The surface of the chemotaxis protein CheD considered here is built largely from loops and short stretches of strand, where exposed backbone groups and charged side chains lie among prolines and aliphatic residues. A binder must cover the nonpolar parts while replacing the hydrogen bonds that the polar parts would otherwise make with water. The candidate is a helical minibinder of 85 residues. All structures and effects on binding described here come from structure prediction, not from laboratory measurement.

Target sequence: MTAQQSSFLNLAPGDFVYGIRGKQKYFTVLGSCISLVLWHPASRFYAMCHYINPQTPPGESSCSLVKGRYADQVLPYLEKQVLKHQINPAELELTLCGGASSAAADSLARHYQIARLNIEVAHEFIRKNQWQIKLEDTGGQLARRLRFDSNTGELEVVTVYTRTSSYE

Starting binder sequence: MRRSSRRLREQLEDAFEDLLQRLRGLRDLEEILRTFDRFYRRMAARYRSNSDDLDIVDVFFQEKNAEFFFRYFLERQARRRRRRR

Predicted complex (target, then binder):
Amino acid sequence: MTAQQSSFLNLAPGDFVYGIRGKQKYFTVLGSCISLVLWHPASRFYAMCHYINPQTPPGESSCSLVKGRYADQVLPYLEKQVLKHQINPAELELTLCGGASSAAADSLARHYQIARLNIEVAHEFIRKNQWQIKLEDTGGQLARRLRFDSNTGELEVVTVYTRTSSYE
Amino acid sequence: MRRSSRRLREQLEDAFEDLLQRLRGLRDLEEILRTFDRFYRRMAARYRSNSDDLDIVDVFFQEKNAEFFFRYFLERQARRRRRRR
């Protein structure tokens, strides 16, 4: 009965949260998916997402389940929340994390493309909004565990998918 | 990959084949997404007592999920291109 039972809530793939002066600590594990965390120290506004794919398939309409899954839906939605709370974008602290390409042979090319596209769409969105990245830990071949305290803005990134022997 | 990790990966592959069978009869995107979400939550709950296992489940799910829906995206894009001619 350790810290895991009382400390952190899993932000699952497709989930997102936002608010002011949060009371929850979150963790998320990131393979090819991306988490963008927004933190505004002065107001203690927070937002955090875990998107899976860069773009909504053609012909699909948005709904709550689709919104968090796709970067082209969740990122504008979180921007809307920043604007609704009248937060100065120059004061936002951003963390961008994830987008690893696994070394699994059968899916490497496909996986690499998805991870790269997920990173690129975030960079374009951030550039378009003239937001500033404070911490970026994206790409490579290793998964990450991101922990975030929505009350304090404290954040930690740890590598969680380590290389095994070359024969396994 | 450790011996226990290899066994877990094999169990996840078997469970994913079951998921694929459930998905065959579904045409509605929202229903497909709910089915994926239920699968993920069940697997995550099953292995939640071991953080290393849960990490493997999360990465596995992300690999399969991203690939499945990227293929879905490509199919919808191809249908759109045919209709625009």

The binder meets CheD mainly through its third helix, with support from the second. Each step edits the parent, meaning the best design so far, and is judged against it.

The first step, F73Q/R80Y, alters the third helix, where Phe73 lies against the target's Gln55, Pro57 and Pro58, and Arg80 against Pro58. Predicted binding by the variant resembles that of the parent. Gln73 stays on Pro57 and hydrogen-bonds to the Gln55 backbone, while Tyr80 makes no lasting contact. The new polar bond may offset the lost packing.

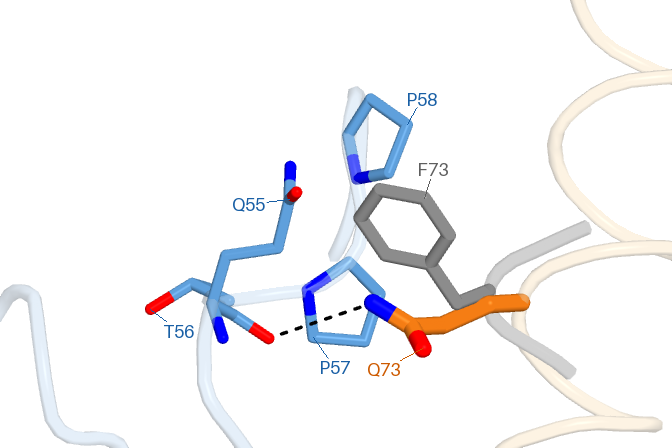
F73Q beside the target's Gln55, Pro57 and Pro58, with the old side chain gray, the new one orange and target residues blue. The close-ups each come from a single predicted structure, whose polar contacts are dashed; the discussion ignores those that don't recur across predictions.

A66G/E67Q changes the middle of that helix, where Ala66 touches the target's Ile114 and Glu67 forms a salt bridge with its Arg110. The model suggests that the pair severely hinders recognition of CheD. The variant cannot be placed reliably, so its contacts are unknown. Glycine removes a methyl group and favors a helix less than alanine does, while glutamine removes a charge, but their effects cannot be separated.

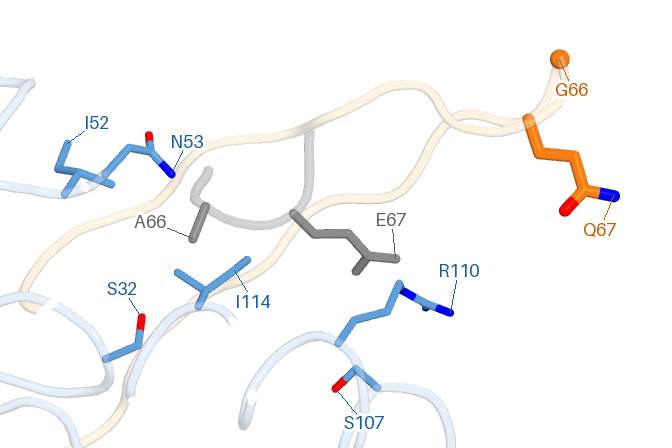
A66G/E67Q laid onto the parent's pose, near the target's Asn53, Arg110 and Ile114.

R48N/Q62H combines a loop position that has no stable target contact with Gln62, which hydrogen-bonds to the backbone of the target's Val29, Gly31 and Cys33. Swapping in these residues is expected to leave a weaker binder. Asn48 remains out of contact. His62 keeps the Val29 bond and gains one to the target's His50, but loses those to Gly31 and Cys33. A rigid ring probably serves this loop less well than a flexible amide.

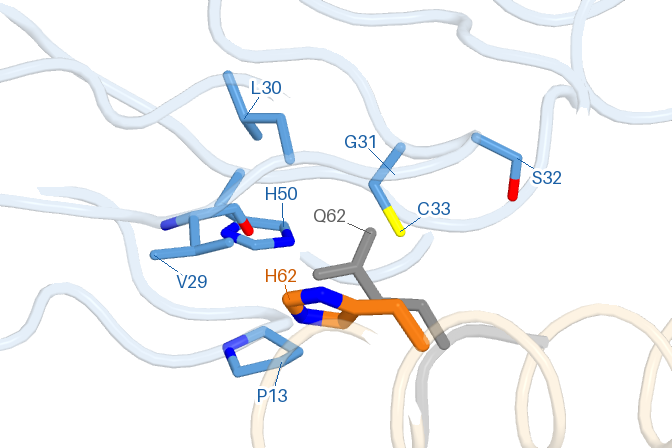
Q62H among the target's Val29, Gly31, Cys33 and His50.

In N65S/E67G, the residues replaced are Asn65, which rests on the target's Ile52 and hydrogen-bonds to its Arg69, and Glu67, the partner of its Arg110. Given these edits, the variant is expected to surpass the parent by a wide margin, and it becomes the new parent. Ser65 keeps the Arg69 bond, and Gly67 only grazes the target's Leu108, Ala109, Tyr112 and Ile114. Elsewhere, the binder's Leu33 reaches the target's Lys67, Glu63 bonds to the target's Ser107, and the Ala66 backbone bonds to the target's Asn53. The smaller residues may together let the helix settle closer, outweighing the lost salt bridge.

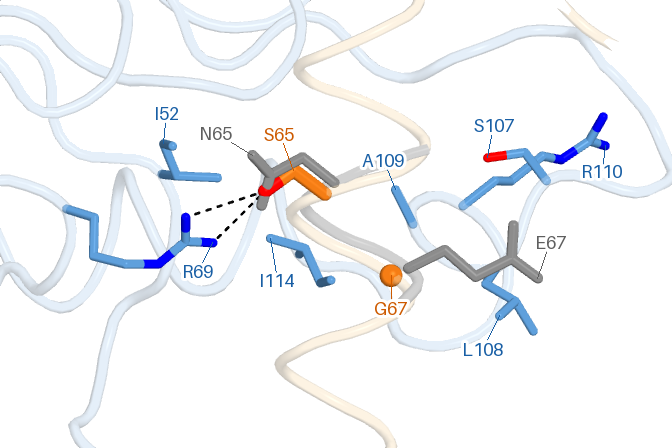
N65S/E67G with the target's Ile52, Arg69, Arg110 and Ile114.

M1Y/F73T replaces Met1, which brushes the target's Arg163 and Glu168, and Phe73, still on the target's Gln55, Pro57 and Pro58. The model reports essentially unaltered binding, so the parent stays. Tyr1 has no stable contact and Thr73 retains only Pro57, which the binder's Arg76 now also touches. A large ring at position 73 appears dispensable.

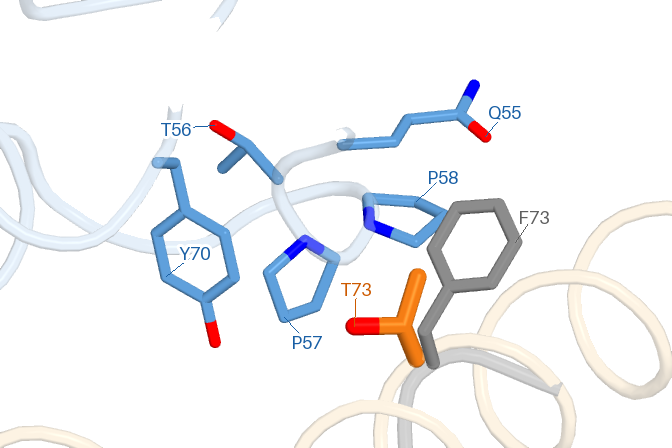
F73T beside the target's Gln55, Pro57 and Pro58.

L29V/F73H edits the same phenylalanine along with Leu29, which lies against the target's Glu60 from the second helix. Applied to the parent, the pair yields a looser predicted binder. Val29 and His73 keep their predecessors' partners, so the contacts leave the decline unexplained. Since position 73 has accepted other polar residues, valine's lower helix propensity is one possible cause.

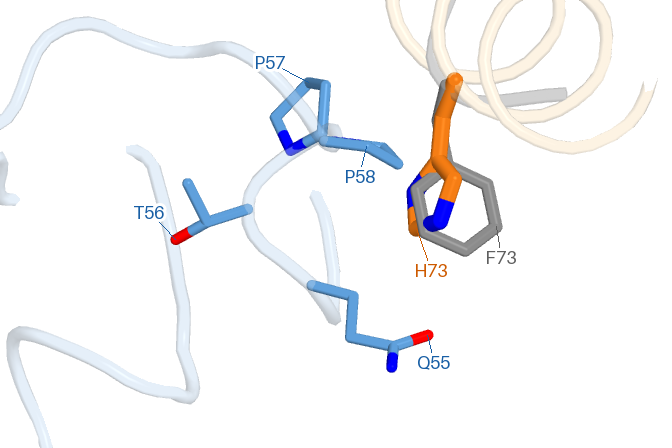
F73H against the target's Gln55, Pro57 and Pro58.

F68M/L74K concerns Phe68, at the fringe of the target's Leu108, and Leu74, which rests on its Tyr112. Computed binding by the variant trails far behind that of the parent. Neither new residue holds a contact, and the bonds to the target's Ser107 and Asn53 disappear, although the binder's Arg41 gains a salt bridge to the target's Asp15. Lysine may suit the aromatic surface poorly, or losing Phe68 may disturb the binder's own packing.

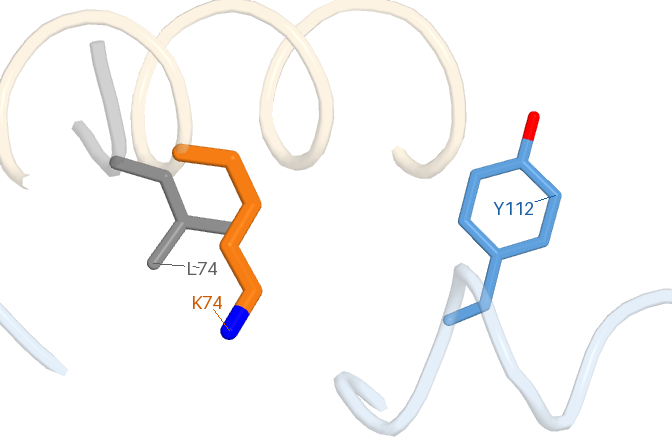
L74K near the target's Tyr112.

I56L/R76M changes Ile56, on the target's Thr162, and Arg76, on its Pro58. The model suggests that this has little effect on recognition. Leu56 touches the target's Thr164 instead, and Met76 stays on Pro58. Methionine can presumably stand in for the aliphatic stem of arginine against a proline ring.

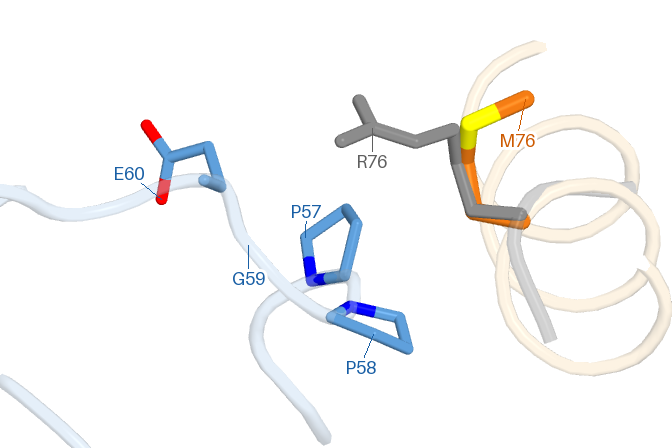
R76M beside the target's loop from Pro57 to Glu60.

R6H/R71L involves Arg6, a first-helix residue with no persistent target contact, and Arg71, which lies on the target's Leu108 and Tyr112. Swapping in the pair should, by prediction, leave an equally good binder. His6 stays clear of CheD and Leu71 keeps the same partners, suggesting that position 71 supplies nonpolar surface and needs no charge.

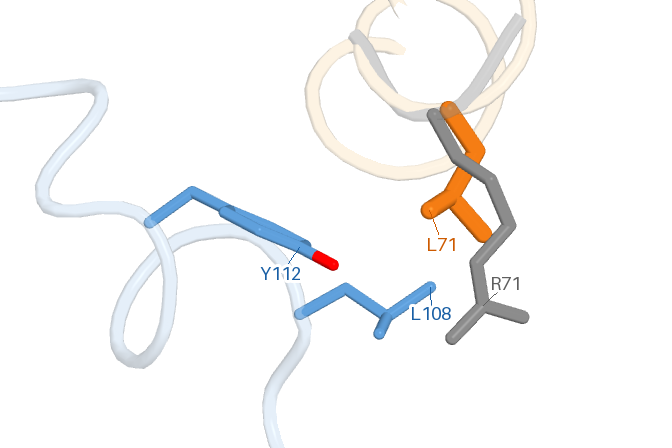
R71L against the target's Leu108 and Tyr112.

L33F/A66G replaces Leu33, which touches the target's Lys67 and Arg69, and Ala66, which touches its Ile114 and bonds through the backbone to its Asn53. Given these edits, the variant is expected to fall short of the parent. Phe33 keeps only Arg69, Gly66 keeps the backbone bond but loses Ile114, and Ser65 no longer bonds to Arg69. Both variants carrying Gly66 decline, which hints that the methyl group matters, although neither tests it alone.

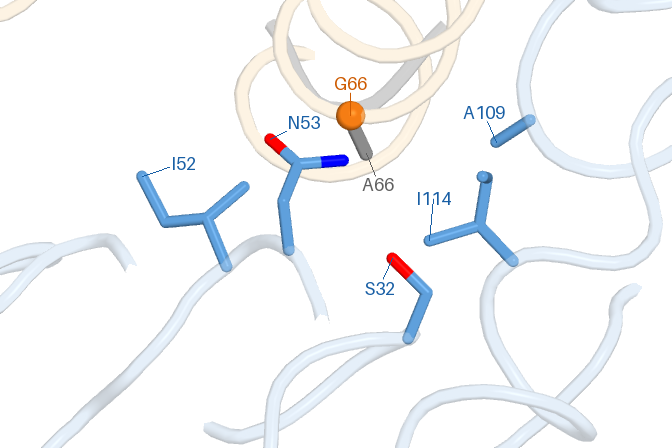
A66G near the target's Asn53 and Ile114.

F70N/L74V alters Phe70, which covers the target's Tyr112, Ile114 and Leu117, and Leu74, also on Tyr112. The model reports greatly impaired binding. Asn70 reaches only Tyr112, Val74 loses steady contact, and the binder shifts, giving up its bonds to the target's Ser107 and Asn53. A short amide and a shorter aliphatic chain probably leave this hydrophobic patch poorly covered.

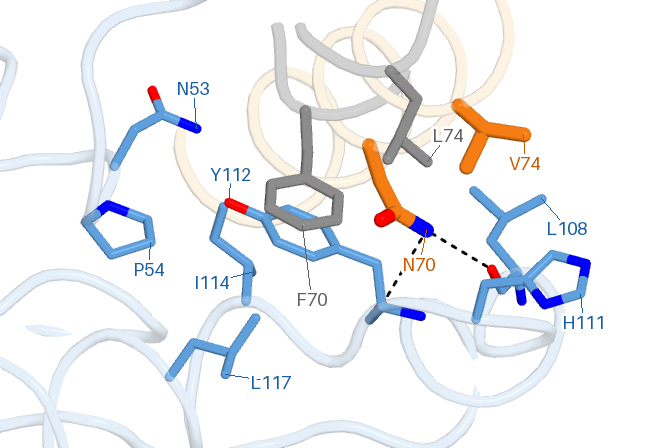
F70N/L74V facing the target's Tyr112, Ile114 and Leu117.

L29F/F69N changes Leu29, on the target's Glu60, and Phe69, which lies against the target's Arg69. Applied to the parent, it yields a much looser predicted binder. Phe29 still touches Glu60, but Asn69 only skims the target's Arg69 and Tyr70, and the binder moves, drawing Phe70 off the target's Tyr112. Losing an aromatic face beside arginine is a plausible cause, as is crowding by Phe29.

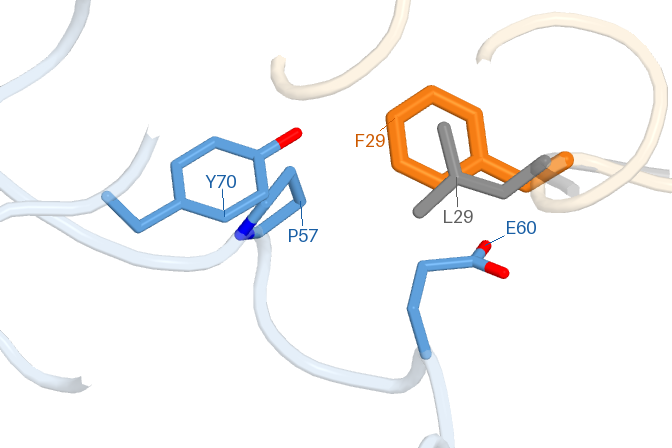
L29F near the target's Pro57, Glu60 and Tyr70.

L33M/F68L revisits Leu33, on the target's Lys67 and Arg69, and Phe68, at the edge of its Leu108. Predicted binding falls far below that of the parent. Met33 retains only Arg69 and Leu68 makes no stable contact. In a displaced pose, the binder's Phe69 leaves Arg69 and its Glu13 approaches the like-charged Asp106 of the target. Both replacements of Phe68 accompany large losses despite its slight contact, so it may support the binder's fold.

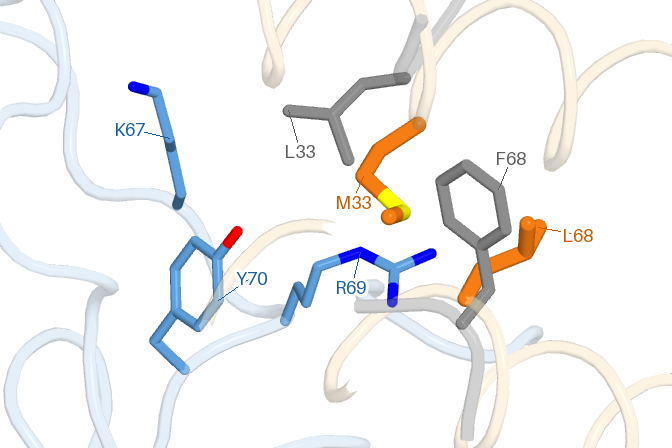
L33M/F68L with the target's Lys67, Arg69 and Tyr70.

E30D/E63K edits Glu30, which pairs with the target's Lys67 while lying close to its Glu60, and Glu63, which hydrogen-bonds to its Ser107. The model suggests that recognition is severely hindered. No dependable pose emerges, so any explanation is tentative. Lys63 reverses a charge near the target's Arg110 and cannot accept a serine's hydrogen bond, while Asp30 has less reach than glutamate.

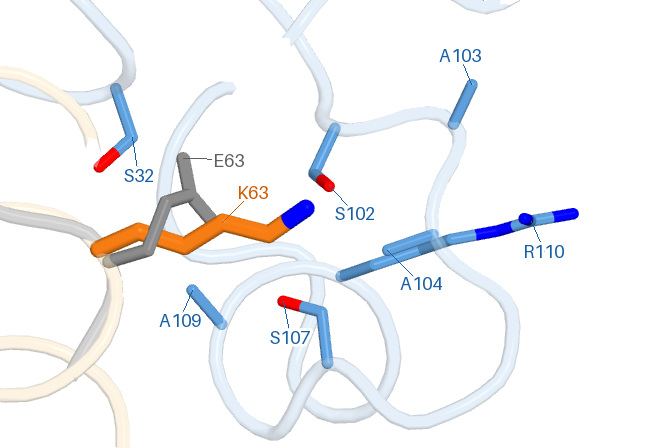
E63K laid onto the parent's pose, near the target's Ser102, Ser107 and Arg110.

L33I/D58T replaces Leu33, on the target's Lys67 and Arg69, and Asp58, on its Val29. Swapping in these residues is predicted to leave a stronger binder, and both are carried forward. Ile33 meets the target's Leu65, Val66 and Arg69, while Thr58 covers its Pro13 as well as Val29. Gln62 adds a bond to the target's Ser32 backbone and Glu63 bonds to its Ser102, although Glu30 loses its salt bridge. Better nonpolar packing and removal of a carboxylate from beside valine may both contribute.

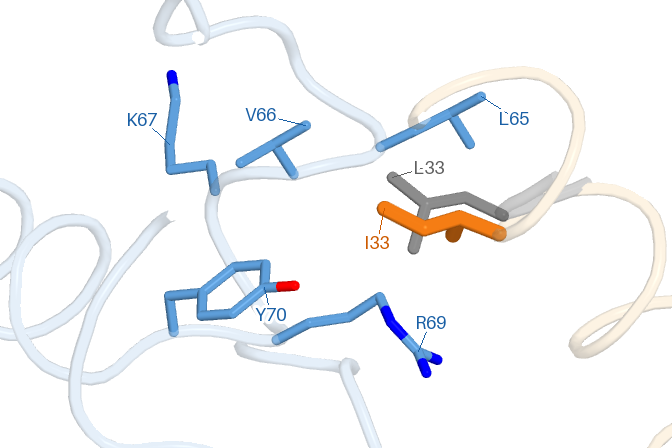
L33I with the target's Leu65, Val66, Lys67 and Arg69.

This variant is the best overall. It carries L33I/D58T/N65S/E67G, has a confidently modelled interface, and is predicted to bind far better than the starting design.

Final binder sequence: MRRSSRRLREQLEDAFEDLLQRLRGLRDLEEIIRTFDRFYRRMAARYRSNSDDLDIVTVFFQEKSAGFFFRYFLERQARRRRRRR

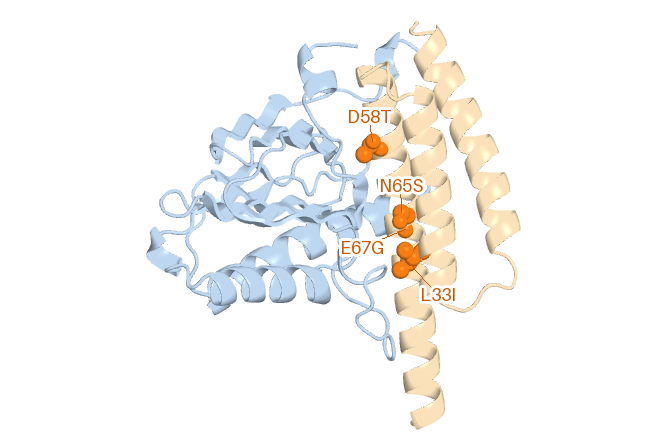
The final complex, with CheD pale blue, the binder pale orange and the side chains that differ from the start as orange spheres.

The predictions favor a binder whose Gln62 bonds to the target backbone from Val29 to Cys33, with Glu63 accepting a hydrogen bond from a nearby target serine. They favor small residues further along the helix: Ser65 toward the target's Arg69, Ala66 against its Ile114, and Gly67. Large hydrophobic residues are preferred at 68, 69, 70 and 74, notably Phe69 on the target's Arg69 and Phe70 on its Ile114 and Leu117. Branched, uncharged side chains suit 33 and 58. Tyr40, bonded to the target's Asn10, and Asp55, paired with its Arg145, complete the interface but remain untested, whereas positions 56, 71, 73, 76 and 80 accept some variation.

Because every edit has a companion, these preferences are inferences. On that footing, the predictions argue against histidine at 62, lysine at 63, glycine at 66, replacing Leu29, phenylalanine or methionine at 33, and shrinking or adding polarity to the hydrophobic residues of the third helix at 68, 69, 70 and 74.